# Antibody Fv recognition of a TrmB N-terminal domain-containing protein

The target was a transcription regulator TrmB N-terminal domain-containing protein from a marine sediment metagenome.

Target (residues written without a prefix): MIKITKIDKILELLTERELTSLEISTKLGIDKDILYPKLSRLDKENRTMRTNDKKPYKYIAITPKALLKQLYDIMDKKMKPISSLNEIEQKSLTKIEEMIE

Starting Fv (heavy chain H: and light chain L:, each numbered sequentially): VH: DVQLQESGPSLVKPSQTLSLTCSVTGDSITSQPWSWIRKFPGNRLEYMGYVNQEGSTYYNPSLKSRISITRDTSKNQYYLDLNSVTTEDTATYYCANGGLDYWGQGTLVTVSA VL: DIVLTQSPATLSVTPGNSVSLSCRASQSISIILHWYQQKSHESPRLLIKYSFDLMSGIPSRFRGRGRGTRFRLSINSVETEDFGMYFCQQSAGRNYTFGGGTKLEIK

In silico complex, binder last:
Amino acid sequence: MIKITKIDKILELLTERELTSLEISTKLGIDKDILYPKLSRLDKENRTMRTNDKKPYKYIAITPKALLKQLYDIMDKKMKPISSLNEIEQKSLTKIEEMIE
Amino acid sequence: DVQLQESGPSLVKPSQTLSLTCSVTGDSITSQPWSWIRKFPGNRLEYMGYVNQEGSTYYNPSLKSRISITRDTSKNQYYLDLNSVTTEDTATYYCANGGLDYWGQGTLVTVSA
Amino acid sequence: DIVLTQSPATLSVTPGNSVSLSCRASQSISIILHWYQQKSHESPRLLIKYSFDLMSGIPSRFRGRGRGTRFRLSINSVETEDFGMYFCQQSAGRNYTFGGGTKLEIK
């Protein structure tokens, strides 16, 4: 029998969409005192990242899709469309895009 | 938490300037870009332009000679001016943030003689 | 400008059945395609950002997929509150554009 840990459940949720700590706590029924150390561990292991600078903070699992989304969000906030990138820059982003399953 | 509200006249005569105000609460007008979008009869949406964090603007090329987007940081408001309107400018006008996550409720502006 | 073509224009469905809506871009836009729902007398509501990312508060029966030029929005087991207009929108180009919309209506 394969045991599914709380870390595994947190990561599974965060692979689907970004969530706040409150949303994770609510969806999994995990107390904040138990949740926060696990989120810290996931961050230290580079398995999740924070996606915003303003509370409440949101987290997502690190995947090619999530990294590309984060980069596009940064570009969008600077109003820099992908069409303004040179050919090499666009090809580099395409390589990351091709890693999406 | 972020709320946007459009205000202005609902009826404008052809050749006049359409002027709308967007009031923003729950965030500073200087924290991100802010946009104007309009929806024509028949469900066609058109992005009109934005004002960014530094006060610089972008305008849809189809509107470039007629559109102006400005802001007043002390009132936490930004504005749309569309010059020389025709009946083809009749639409529901929306303000929204740069990422188009938050929208005002919209205001119908009819251009009619 | 990047043209977004949505199909079908109208989609009639009985509640409980599943549907898929199409959006095609005139050039590659990577994953920079977003989906909105608009019900009568309401403002557009962002459902999915960056092709796949379901916004907070949106039911999990909504799912987006696609990259490049072909995108789809799926609604698994349509509920009565899902009827209305659906628009795709791109922010890859300097000028943001919207698709013409798909009307989801009761069969």

All structures and outcomes described here came from computational prediction, and none was confirmed by experiment.

1. The edit L:F52->G removed a CDR-L2 ring that had packed against K65 and I100. The candidate ranked lower than the starting design, which remained the reference. No reliable binding pose emerged. Glycine offers no nonpolar side chain and loosens the backbone, and either effect could have unsettled the loop.

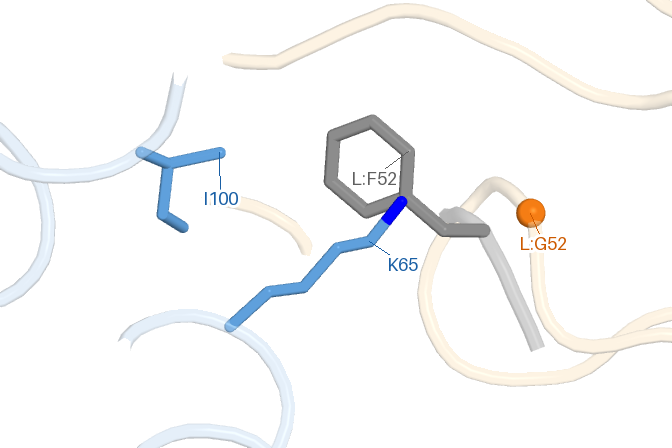
L:F52->G near K65 and I100, with the old side chain in gray, the new in orange and target residues in blue. In every panel, a dashed line is a polar contact in that particular model; the text follows the consensus of the predictions, so the two can differ.

2. In CDR-L3, L:Y96->H replaced a tyrosine that had hydrogen-bonded to D76. The modelled interface improved, and this candidate became the reference. Histidine made no consistent contact with the target, so the contacts did not explain the gain.

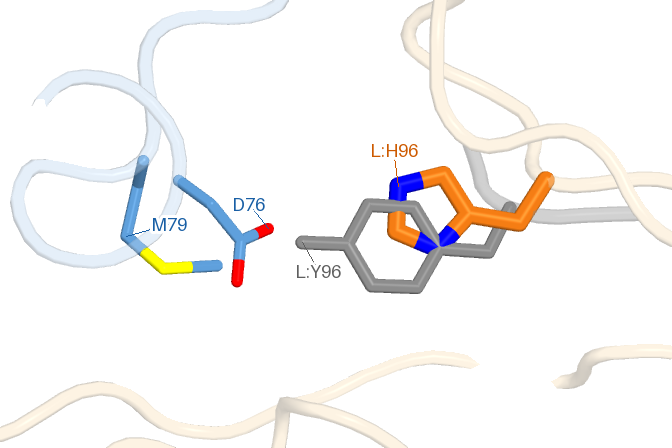
L:Y96->H with D76 and M79.

3. This candidate combined H:Y50->L in CDR-H2 with L:Y50->W and L:F52->Y in CDR-L2. H:Y50 had rested on M79, L:Y50 had packed against K69, Y72 and D73 while hydrogen-bonding to D73, and L:F52 had met K65 and I100. It was predicted to bind far worse and was discarded. The complex could not be modelled with confidence, and no single aromatic replacement could be blamed.

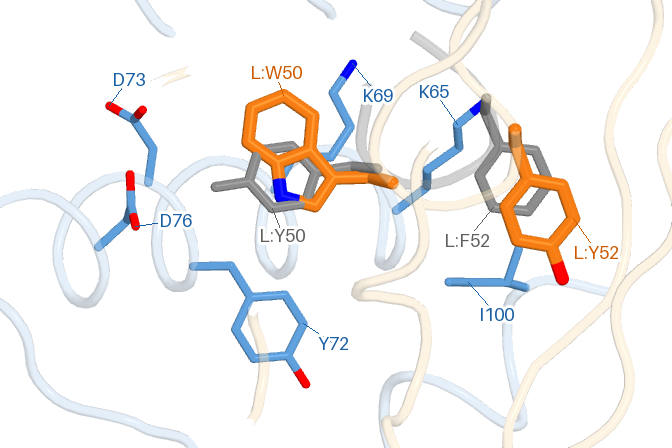
L:Y50->W and L:F52->Y with K65, K69, Y72, D73, D76 and I100.

4. L:S30->A took the hydroxyl from a CDR-L1 serine that had packed on Y72 and hydrogen-bonded to it. The ranking was essentially unchanged, and the reference stood. Alanine only grazed Y72, I82 and E97. L:I31 gained packing on E97, while L:R67 lost its salt bridge to that residue. Neither the hydroxyl nor the salt bridge appeared essential.

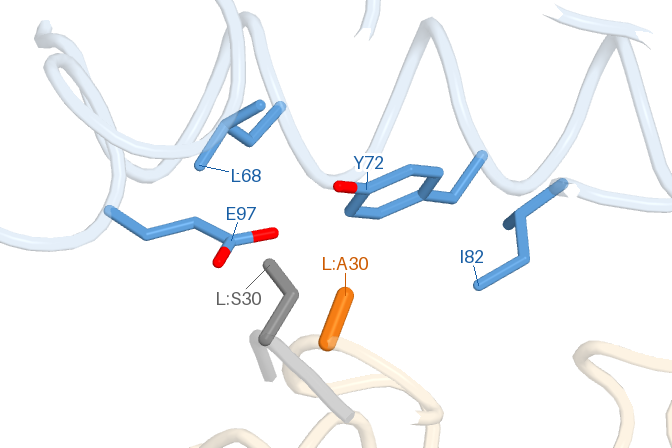
L:S30->A with L68, Y72, I82 and E97.

5. L:A92->Y enlarged a CDR-L3 residue that had packed on I82 and shared a backbone-to-backbone hydrogen bond with it. The candidate was far inferior by the score and was dropped. It had no dependable pose. Backbone pairing requires a close approach, which probably left no room for a tyrosine ring.

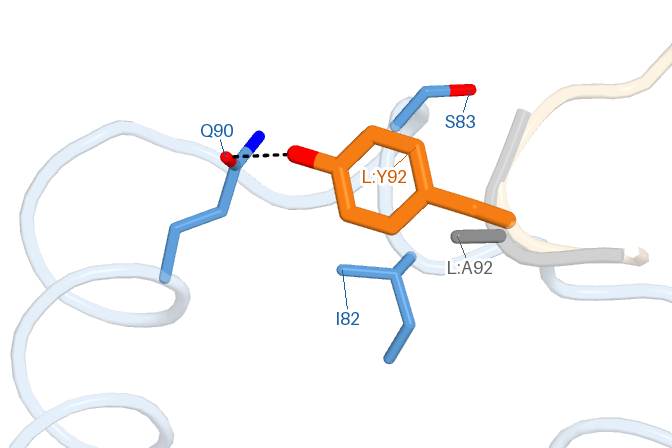
L:A92->Y with I82, S83 and Q90.

6. H:G99->A in CDR-H3 accompanied L:G93->D and L:R94->Y in CDR-L3. H:G99 had lacked any steady target contact, and both light-chain residues had only brushed P81. The combination was expected to enhance affinity and became the reference. L:D93 packed on S83 and hydrogen-bonded to it, L:Y94 lay against P81 and S84, and H:A99 lightly touched D76, although L:F52 lost I100. A carboxylate suits a serine partner and an aromatic ring suits proline, but the individual contributions were not separated.

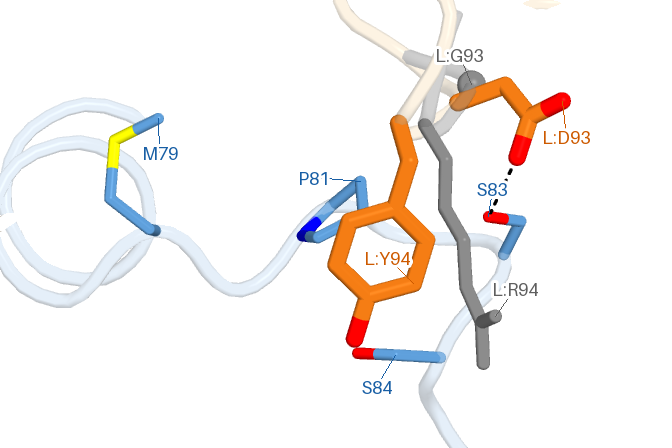
L:R94->Y and L:G93->D with M79, P81, S83 and S84.

7. L:S28->N and L:I32->F in CDR-L1 were joined by L:Y94->D. The serine had skimmed E97, the isoleucine had packed on Y72 and I82, and the tyrosine had covered P81 and S84. The candidate ranked about level with the reference and was not adopted. In a shifted pose, L:F32 reached L71, M75, I82 and L93, while L:N28 had no stable contact and L:D94 barely met M79 and P81. New hydrophobic packing may have offset the loss of the tyrosine.

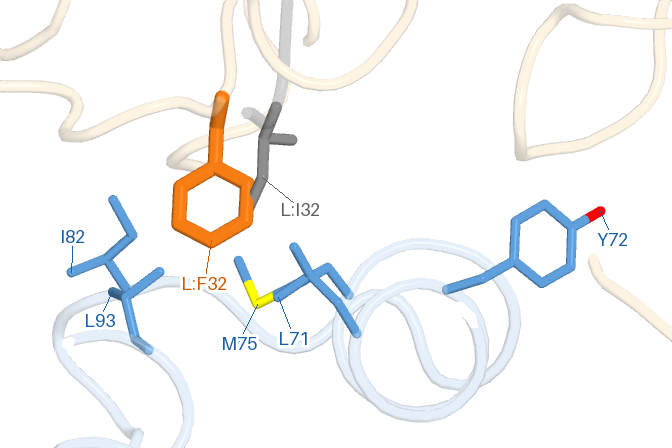
L:I32->F with L71, Y72, M75, I82 and L93.

8. This candidate carried L:I31->Q in CDR-L1, L:K49->N in the framework and L:S56->A in CDR-L2. L:I31 had packed on L68 and Y72, whereas L:K49 had only grazed D73 and D76, and L:S56 had brushed R17. The modelled interface deteriorated sharply, and the edits were rejected. No convincing pose remained. A long polar side chain beside L68 was a plausible cause, as was the loss of a positive charge near the aspartates.

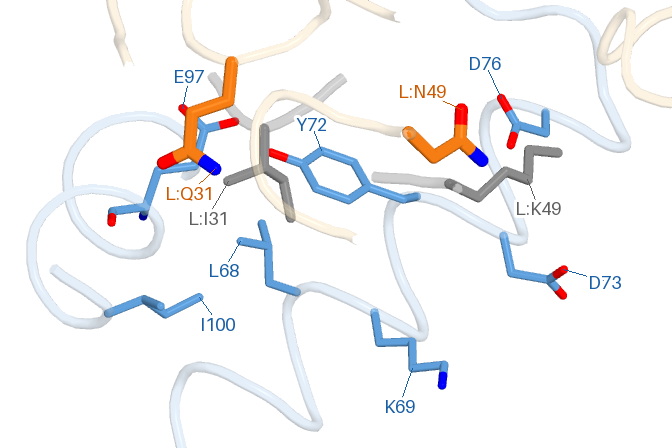
L:I31->Q and L:K49->N with L68, K69, Y72, D73, D76, E97 and I100.

9. L:I31->S put a small polar residue in place of the isoleucine lying against L68 and Y72. Predicted binding hardly changed, and the reference was kept. Serine hydrogen-bonded to E97 through both side chain and backbone, and L:K49 gained a salt bridge to D76. These bonds may have compensated for lost contacts, including those of L:S30 with Y72 and L:A92 with the I82 side chain.

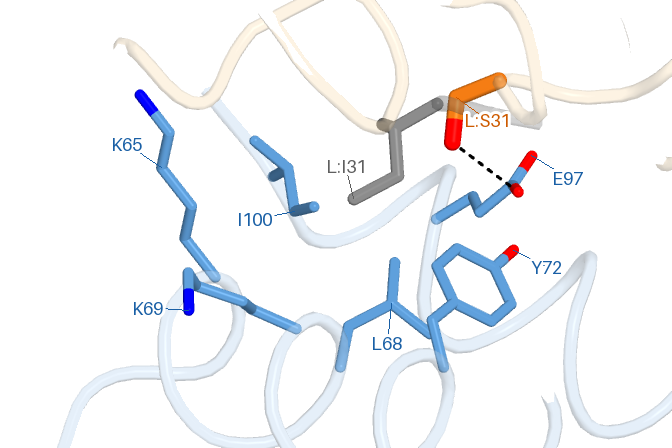
L:I31->S with K65, L68, K69, Y72, E97 and I100.

10. L:S30->N, L:D93->G and L:Y94->W altered the residues that had engaged Y72, S83 and the P81–S84 stretch, respectively. The candidate ranked lower and was set aside. Asparagine kept the hydrogen bond to Y72 and packed on I82 and E97, but glycine scarcely touched P81 and tryptophan packed on P81 alone. L:A92 lost its backbone bond to S83, and L:R67 its salt bridge. A weaker hold around S83 may have contributed, although no edit was isolated.

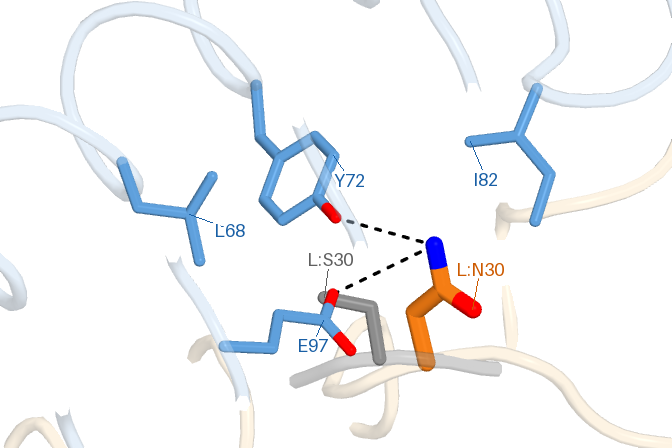
L:S30->N with L68, Y72, I82 and E97.

11. L:I32->P changed the CDR-L1 residue that had packed on Y72 and I82. It was expected to reduce affinity and was not retained. Proline kept both partners, and new polar contacts elsewhere accompanied the loss of the L:R67 salt bridge. The contacts gave no clear explanation, though proline may have constrained the loop or filled the space less well.

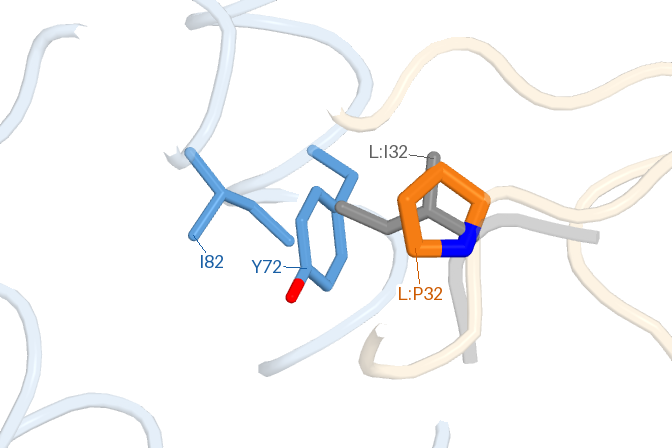
L:I32->P with Y72 and I82.

12. L:Y50->W was made alone, replacing a tyrosine that had packed on K69, Y72 and D73 and hydrogen-bonded to D73 and the Y72 backbone. The candidate was comparable by the score, so tyrosine stayed. Tryptophan lost the hydrogen bonds but extended the packing to D76, which also gained a salt bridge from L:K49. Aromatic surface seemed to matter more than the hydroxyl, and this edit alone could not account for the result of candidate 3.

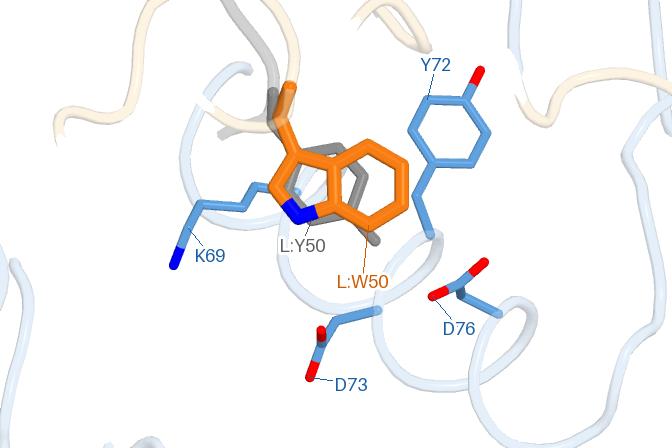
L:Y50->W with K69, Y72, D73 and D76.

13. L:S28->Y placed a large ring where serine had barely reached E97. The modelled interface neither improved nor deteriorated appreciably, and the reference held. Tyrosine packed on E97 and hydrogen-bonded to it, while L:R67 gained a bond to the E97 backbone. Such contacts may have been worth little at the edge of the site, where water competes for polar groups.

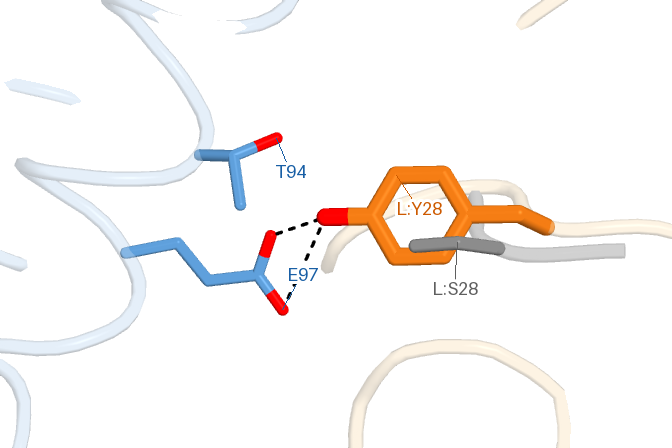
L:S28->Y with T94 and E97.

14. L:I31->E introduced a charge where isoleucine had packed on L68 and Y72. Far worse binding was predicted, and the edit was discarded. The Fv had no well-defined pose. Since serine had been tolerated, polarity alone was an unlikely cause. A longer, charged side chain was probably costly to bury and may have been repelled by E97.

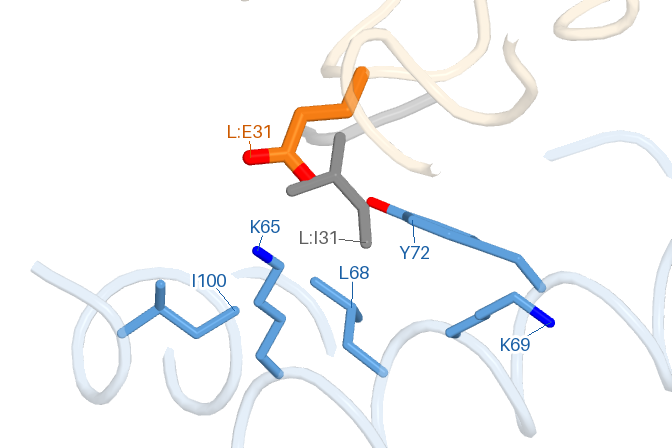
L:I31->E with K65, L68, K69, Y72 and I100.

15. L:S30->R was combined with L:L54->V in CDR-L2 and L:S91->E in CDR-L3. L:S30 had hydrogen-bonded to Y72, while L:L54 and L:S91 had made only glancing contact with R17 and P81, respectively. The candidate proved inferior by the score and was dropped. Arginine packed on I82, hydrogen-bonded to T94 and the Q90 backbone, and took over the E97 salt bridge from L:R67. Valine made no lasting contact, and glutamate sat close to D76. Repulsion there or crowding at L:30 could have outweighed the new bonds.

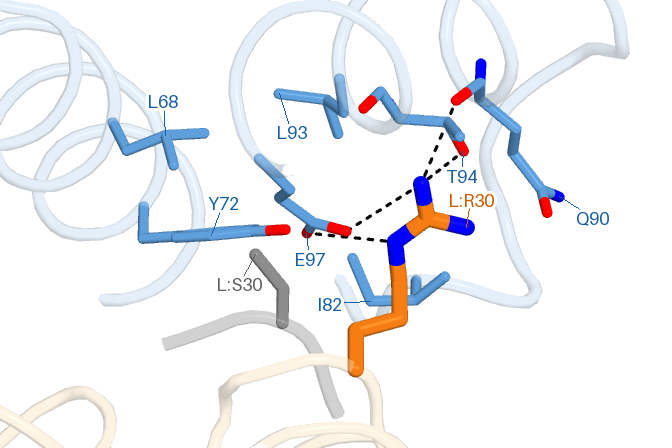
L:S30->R with L68, Y72, I82, Q90, L93, T94 and E97.

16. L:S30->L substituted a bulky nonpolar residue for the serine bonded to Y72. This candidate ranked below the reference, which was kept. Leucine packed on I82, L93, T94 and E97, but L:I31 left L68, and L:R67 lost its packing and salt bridge with E97. Alanine had forfeited that salt bridge without penalty, so displacement of neighbours by a larger side chain was the likelier cause.

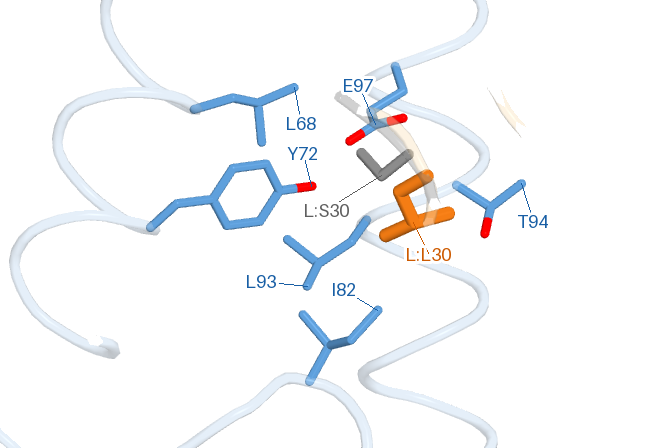
L:S30->L with L68, Y72, I82, L93, T94 and E97.

17. L:D93->L replaced the aspartate that had packed on S83 and hydrogen-bonded to it. The modelled interface deteriorated, and aspartate was retained. Leucine still touched S83 but could not hydrogen-bond through its side chain, and L:A92 lost its backbone bond to S83. Together with candidate 10, this suggested that aspartate helped hold CDR-L3 against the target in this pose.

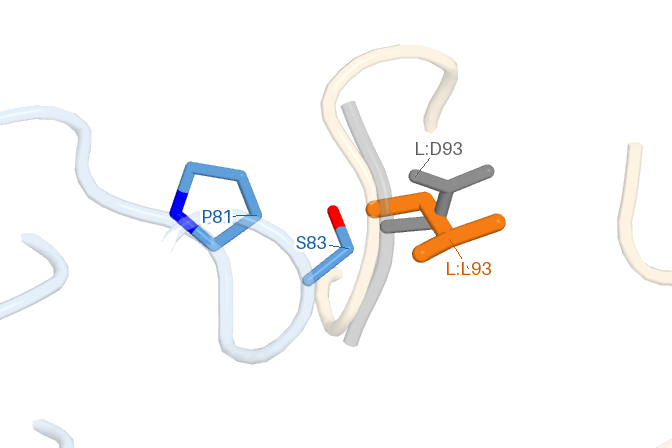
L:D93->L with P81 and S83.

18. L:D53->S removed a CDR-L2 charge that had packed on K69 and formed a salt bridge with it, while lying near the like-charged E18. The candidate was predicted to bind far better and became the reference. The pose shifted, and serine packed on L68. L:S30 moved from Y72 to L93, L:I31 left L68, H:P33 gained K77, and H:A99 settled against D76. Losing the charge may have relieved repulsion and freed the Fv to seat more closely on the hydrophobic helical surface.

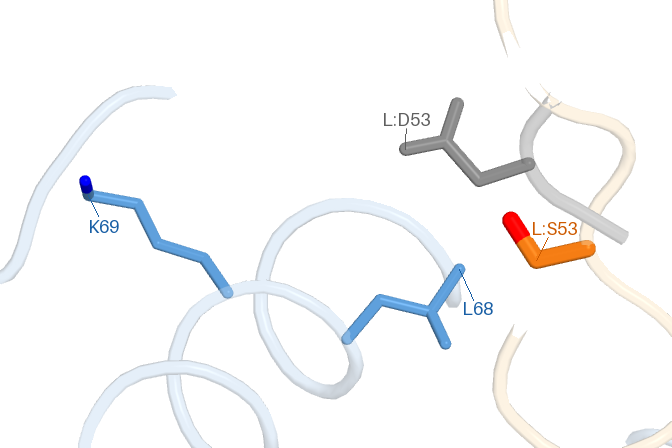
L:D53->S with L68 and K69.

Candidate 18 was the best design overall and ranked far higher than the start, with a confidently predicted interface. It carried H:G99->A, L:D53->S, L:G93->D, L:R94->Y and L:Y96->H.

Final Fv: VH: DVQLQESGPSLVKPSQTLSLTCSVTGDSITSQPWSWIRKFPGNRLEYMGYVNQEGSTYYNPSLKSRISITRDTSKNQYYLDLNSVTTEDTATYYCANGALDYWGQGTLVTVSA VL: DIVLTQSPATLSVTPGNSVSLSCRASQSISIILHWYQQKSHESPRLLIKYSFSLMSGIPSRFRGRGRGTRFRLSINSVETEDFGMYFCQQSADYNHTFGGGTKLEIK

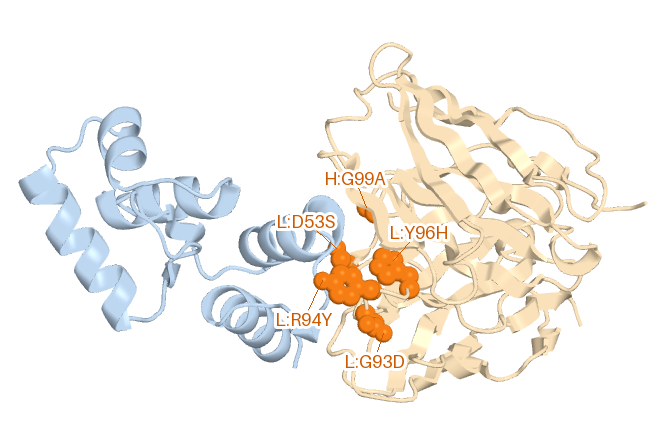
The final complex, with the target in pale blue, the binder in pale orange and side chains that differ from the start as orange spheres.

The predictions favored nonpolar coverage of L68, L71, Y72, M75, I82, L93, I96 and I100. In the final model, this came from aromatic rings at L:50 and L:52 and isoleucines at L:31 and L:32. Small residues suited L:30 and L:92, the latter pairing with the I82 backbone, and a small neutral residue suited L:53. L:Y94 covered P81, while H:P33 and H:Y50 covered M79. Aspartate was preferred at L:93, although its S83 contact did not persist in the final pose. Polar anchors ran from L:K49 and L:Y50 to D76, from L:S30 and L:R67 to E97, and from H:S31 and H:Q53 to K77.

The predictions disfavored bulk at L:30 or L:92, glycine at L:52, proline at L:32, leucine at L:93, and acidic side chains at L:31 or L:53. They favored close fit over added contacts, even at the cost of a salt bridge.